The target is bifunctional 4-hydroxy-2-oxoglutarate aldolase/2-dehydro-3-deoxy-phosphogluconate aldolase.

Target sequence: MNKEFLLQHLRTAGVLGVIRLQRGEDFVEIVRRLFEGGLSCIEITADTPGALRAVEEIIVKVENVVTGVGTVLDGPTARQAILAGAKFLVTPTVKLDVLEVAHRYGVPAIIGAMTPTEILTAWEAGADMVKVFPASVLGPKYLQEIHGPLPQIPLVPTGGITAENAGDFIRAGAAAVCVGSWLVDKKAIAEGRLEVLTERARQLVEAVRKARES

Starting minibinder sequence: KTKEEKEELRIQLPVLTDNFIYDLKDWIKVLKKAKEKGEKGDIEALKKAIKNFKFFFAFYGGNFNRLIKKLNE

Co-folded model of the target and the binder:
Amino acid sequence: MNKEFLLQHLRTAGVLGVIRLQRGEDFVEIVRRLFEGGLSCIEITADTPGALRAVEEIIVKVENVVTGVGTVLDGPTARQAILAGAKFLVTPTVKLDVLEVAHRYGVPAIIGAMTPTEILTAWEAGADMVKVFPASVLGPKYLQEIHGPLPQIPLVPTGGITAENAGDFIRAGAAAVCVGSWLVDKKAIAEGRLEVLTERARQLVEAVRKARES
Amino acid sequence: KTKEEKEELRIQLPVLTDNFIYDLKDWIKVLKKAKEKGEKGDIEALKKAIKNFKFFFAFYGGNFNRLIKKLNE
């Protein structure tokens, strides 16, 4: 699978789901239920117990979903994620050593940043997209302001995004939105109500698609 | 179980189809833009778009084949 296709697929999908959990779960079933709502791209955070083993299983068992690893904090973790079969890597902050490993192995890198200097630093170092956190605090207008002088940089807002506000970020120029705890509801998972994940994925995917039509 | 598994596959195929249709609409726009660049002399932009479009078909074609095969089992 080619890096340029993966980047286009991420942009076209417009939604990246974040799985951050505090213990091992049936990640294959969680991802399957998210896909039933239309979600086609996810990352499992490296700090989630069993994350890399989950990636290995998901890639074999849920091939319809493009799966990456998030919260990658160093080169060794980046290498381990790539070995597990991660299709892309995500960092929470500017991590040039992660970017170097991702580029070495031809894997897309979505690099976390907040300020114009951090965003440009990540981009000039070769980030494929820049993840902007915390999105709900900064607001959709922040993306427009960054794109004034830096319109070439694909931005992925993260933090506090739900189906209710995702469209605002897309209309403001986001390449995709990244959605975590609202989508992957820990209470619903603990209670075995995985249909909640399906419904929220459906709402989110529809909100993004509707925003792109306008 | 087998019954539950078949129901999951019956749900997944329409979802995959909807994703394919949505993504294809976007790809039509990408190819139109690349065609215009090629007409203005940027043949490399058009070649790149066609190459990536081929991977798009491979991705969905592979996934459709897997789901349909499992439904027929």

All structures and outcomes described here were computed, and none has been verified by experiment.

The first mutant carried D23H, in the binder's first helix, where the aspartate had rested against the target's T12. Predicted affinity was higher, and this mutant became the parent, the design on which further mutations were made. The histidine kept T12 and also reached the target's H9 and A13, while the binder's Y22 gained a hydrogen bond to the target's R212. The ring probably covered this helical surface better than a short, charged side chain could.

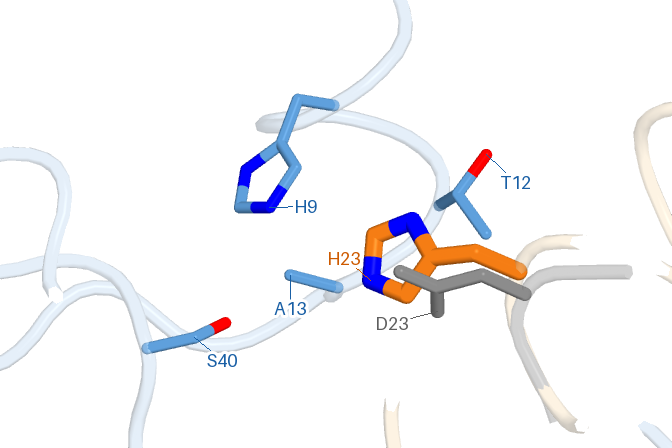
D23H is shown with the old side chain in gray, the new one in orange, and target residues H9, T12, A13 and S40 in blue. Throughout, dashed lines are the polar contacts of just the one model drawn; some don't hold up in repeat predictions, and the text doesn't count them.

H23M exchanged that ring, which lay against the target's H9, T12 and A13, for a flexible chain. The mutant underperformed in silico, so histidine stayed. Methionine touched T12 and A13 but not H9, suggesting that it filled the site less completely.

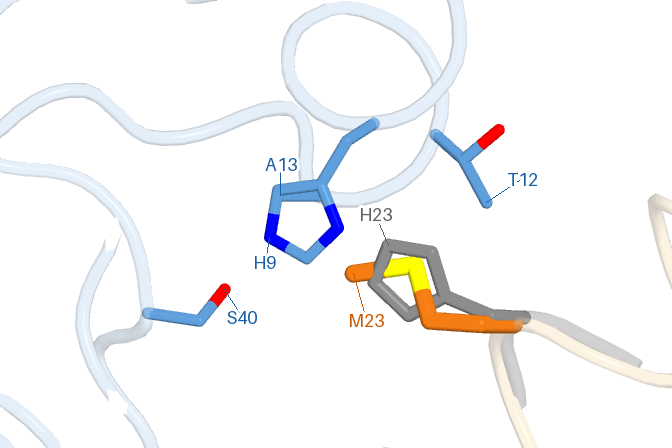
H23M is shown beside target residues H9, T12, A13 and S40.

In the binder's second helix, R66K replaced an arginine that formed a salt bridge with the target's E63. The mutation was predicted to be tolerated, with no gain, and was not kept. Lysine made the same bridge, as its positive charge would suggest.

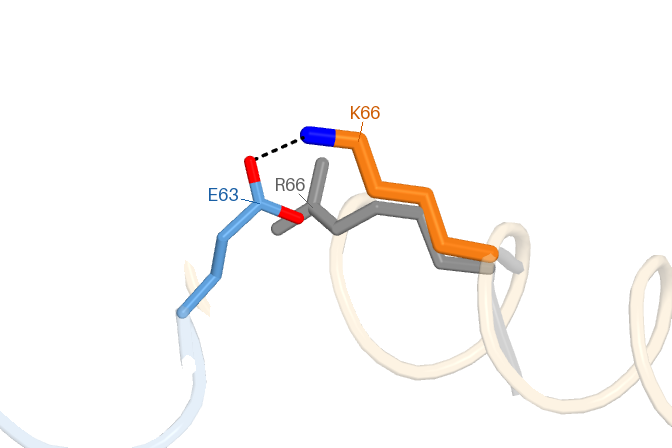
R66K is shown with the target's E63.

N19H altered an asparagine that hydrogen-bonded to the target's R209 and to the backbone of G38. The predicted effect was negative, and the parent stood. Histidine bonded instead to the backbone of the target's F35 and lay against G38, L39 and S40, while the binder's I11 and Q12 lost contacts. The larger ring may have shifted the first helix as well as breaking the original bonds.

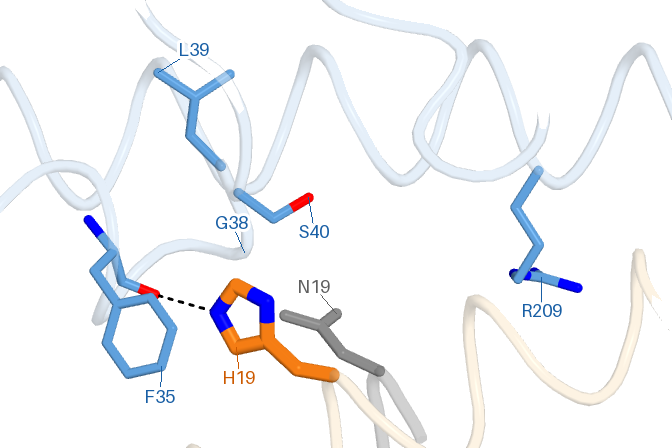
N19H is shown among target residues F35, G38, L39, S40 and R209.

F55S removed a ring that leaned on the target's N2 and F5. Predicted affinity was about the same, and the parent was retained. Serine still touched F5 and formed a hydrogen bond to N2, which perhaps offset the lost nonpolar surface.

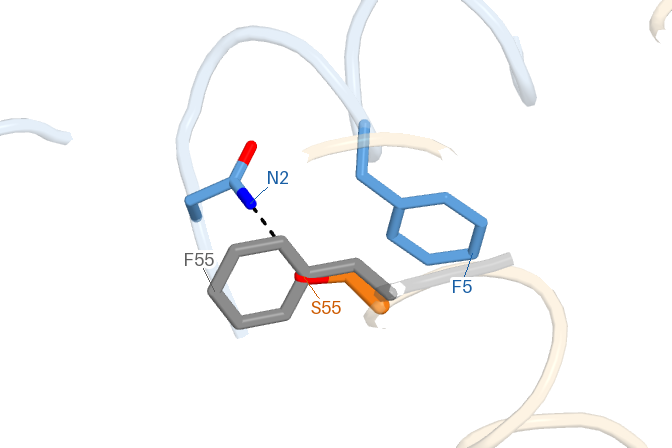
F55S is shown next to the target's N2 and F5.

The next mutant combined L16M and Y22L. In the parent, L16 touched the target's F35, and Y22 lay against the target's T12 and R209 while hydrogen-bonding to R212. The pair was predicted to be severely damaging and was dropped. M16 met the target's N64 instead of F35, L22 kept only T12, and the binder's N19 lost its bond to the target's G38. Either mutation could have loosened the first helix, and their effects could not be separated.

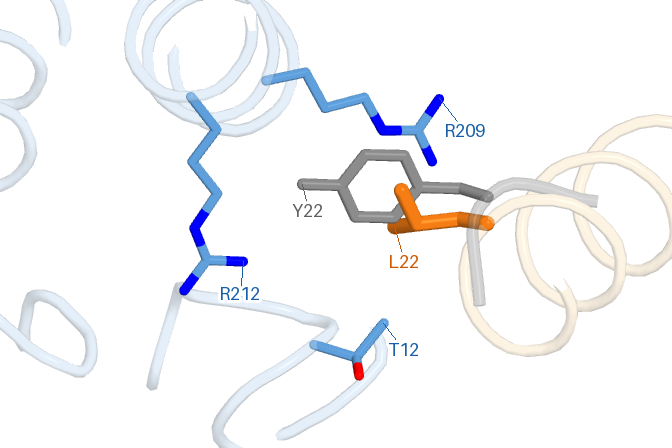
Y22L is shown with target residues T12, R209 and R212.

N52A took away an asparagine that hydrogen-bonded to the target's E4. This mutant outperformed the parent in silico and replaced it. Alanine nestled against the target's E4 and F5, and the target's M1 now touched the binder's F55 rather than F59. A small, helix-favoring side chain probably let the surfaces fit more closely, outweighing the loss of both the E4 bond and the bond between Y22 and the target's R212.

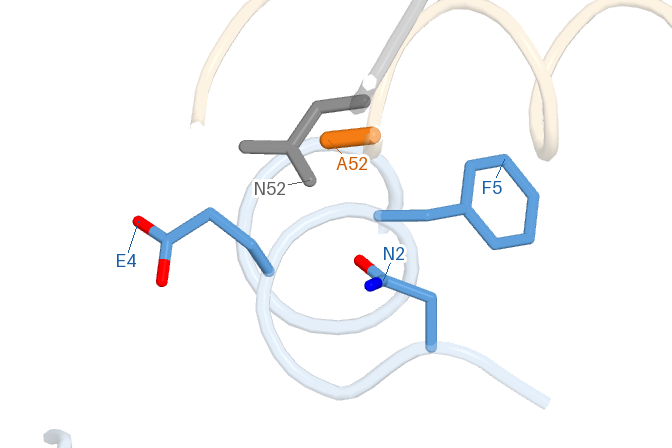
N52A is shown beside target residues N2, E4 and F5.

V30E and F59A were made together. V30 only grazed the target's Q8, whereas F59 sat against the target's F5, N64 and V66. Predicted affinity was far lower, and neither mutation was kept. The mutant could not be placed reliably on the target, so its contacts were unknown. Losing the aromatic ring was a plausible cause, although the added charge could also have contributed.

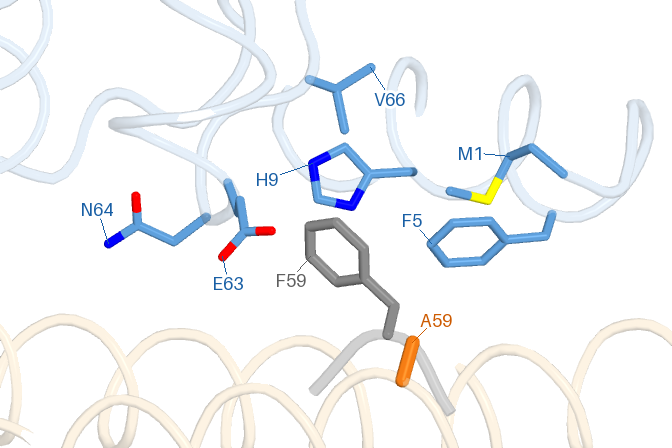
F59A is overlaid on the parent's pose, with target residues M1, F5, H9, E63, N64 and V66.

F55Y added a hydroxyl to the ring that now touched the target's M1, N2 and F5. The predicted effect was neutral, leaving the parent in place. Tyrosine had the same neighbors, and its hydroxyl apparently added nothing useful.

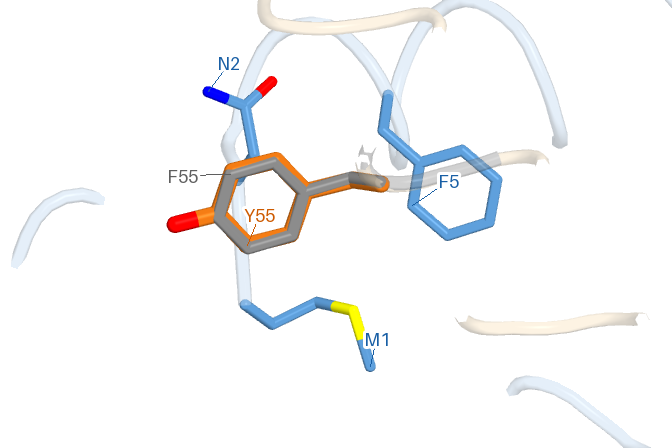
F55Y is shown with target residues M1, N2 and F5.

F55S was then tried in the parent carrying A52, removing the ring from the target's M1, N2 and F5. It was again expected neither to help nor to hurt, and was not adopted. Serine retained only F5, this time without a bond to N2. The simplest reading of these variants was that the ring at position 55 contributed little.

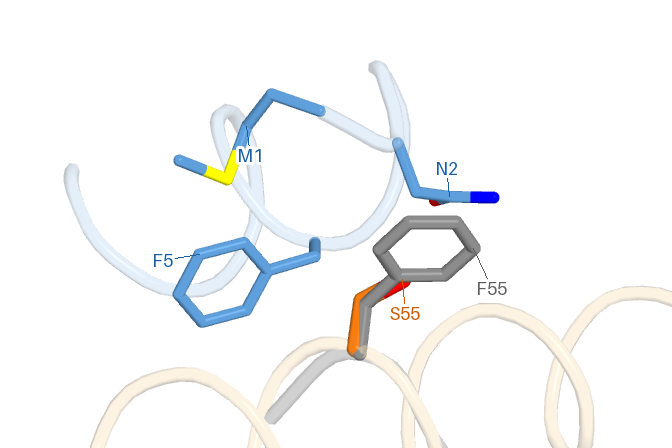
F55S is shown against target residues M1, N2 and F5.

F59K put a charged chain where phenylalanine had contacted the target's F5, N64 and V66. The predicted effect was strongly negative, so F59 remained. No dependable binding arrangement emerged. Because this mutation came alone, it pointed directly to position 59, where the nonpolar F5 and V66 probably needed a hydrophobic partner.

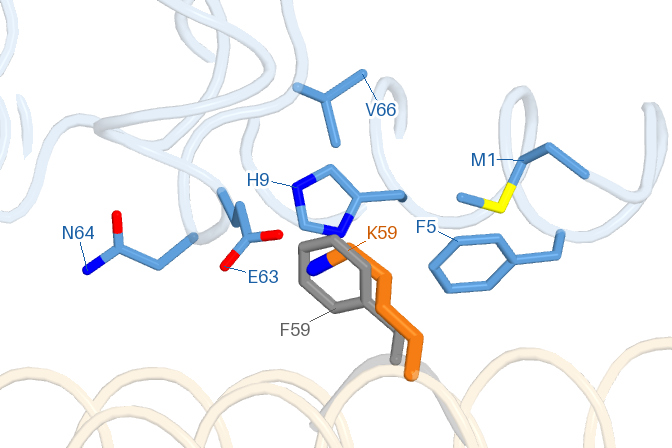
F59K is overlaid on the parent's pose, near target residues M1, F5, H9, E63, N64 and V66.

Back in the first helix, V15Y enlarged a valine that rested on the target's F35 and E36. The mutant underperformed by a wide margin in silico and was set aside. Its position on the target was too uncertain to assign contacts, but tyrosine may have been too bulky for the space that valine occupied.

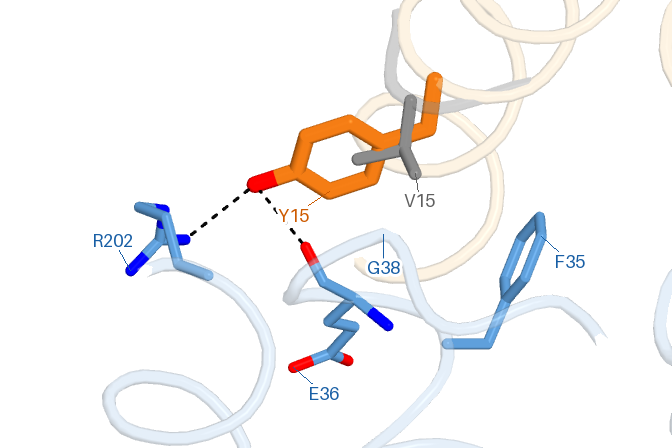
V15Y is laid onto the parent's pose, with target residues F35, E36, G38 and R202.

R66N removed the charge that paired with the target's E63. Predicted affinity hardly moved, and arginine was retained. Asparagine hydrogen-bonded to E63, so the salt bridge itself seemed dispensable.

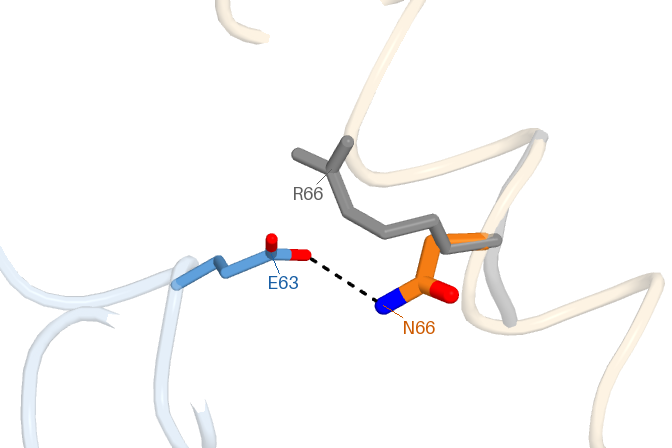
R66N is shown beside the target's E63.

Another mutant paired H23L with K48N. H23 had covered the target's H9, T12 and A13, and K48 had formed a salt bridge with the target's E4. Together the mutations were expected to hurt greatly, and both were discarded. Leucine lost A13, and asparagine scarcely reached E4. Poorer coverage and the missing charge pair may both have mattered, but neither mutation was tested alone.

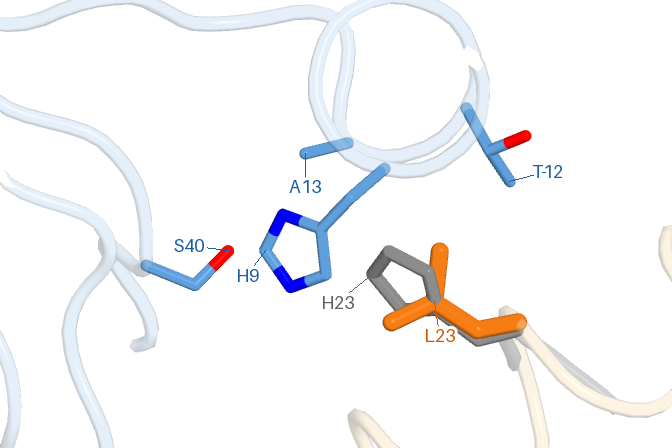
H23L is shown with target residues H9, T12, A13 and S40.

E8H and F57L also came as a pair. E8 sat near the target's E29, another negative charge, while F57 had no lasting contact with the target. The combination was predicted to be advantageous and became the parent. H8 lay against the target's R33 and E36 and hydrogen-bonded to E36, while L57 remained out of steady contact. The binder's Q12 also gained a bond to E36, and F59 reached the target's H9. Relief of repulsion and the new bonds offered a likely explanation, though a contribution from F57L could not be excluded.

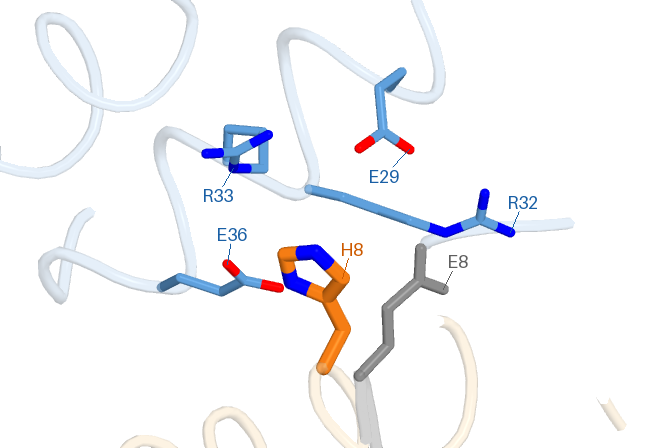
E8H is shown among target residues E29, R32, R33 and E36.

R66T put a short polar residue in place of the arginine bridging to the target's E63. It performed about as well as the parent in silico and was not carried forward. Threonine only brushed E63, further suggesting that this contact counted for little.

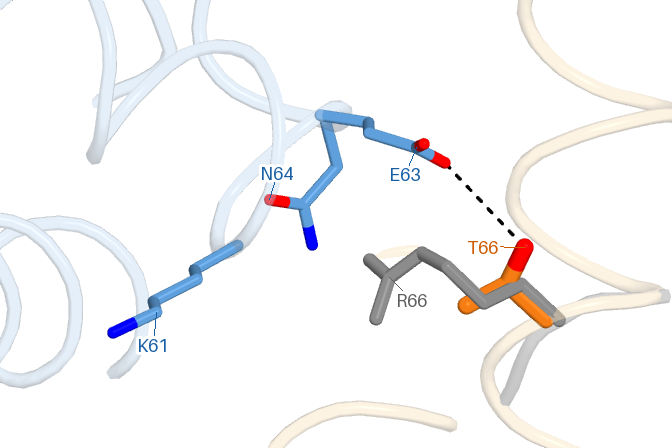
R66T is shown with target residues K61, E63 and N64.

The best design of the series carried E8H, D23H, N52A and F57L. It far outperformed the starting design in silico, and its interface was modelled with confidence.

Final sequence: KTKEEKEHLRIQLPVLTDNFIYHLKDWIKVLKKAKEKGEKGDIEALKKAIKAFKFFLAFYGGNFNRLIKKLNE

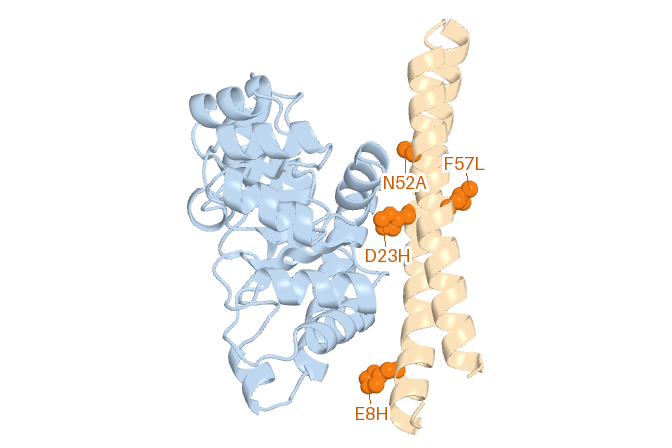
The final complex is shown with the target in pale blue, the binder in pale orange, and side chains that differ from the start as orange spheres.

Along the binder's first helix, the predictions favored a compact nonpolar residue at 15 against the target's F35 and E36, asparagine at 19 to bond with G38 and R209, and histidine at 23 to span H9, T12 and A13. On the second helix, they favored alanine at 52 against the target's E4 and F5, and phenylalanine at 59 against F5 and V66. Histidine at 8, leucine at 16, tyrosine at 22 and lysine at 48 were also preferred, though only on the evidence of paired mutations.

Binder positions 55 and 66 touched the target yet accepted every replacement tried, so a visible contact was not always an important one. The predictions argued against a bulky ring at 15, histidine at 19, aspartate or methionine at 23, lysine and probably alanine at 59, and, more tentatively, an acidic side chain near the target's E29.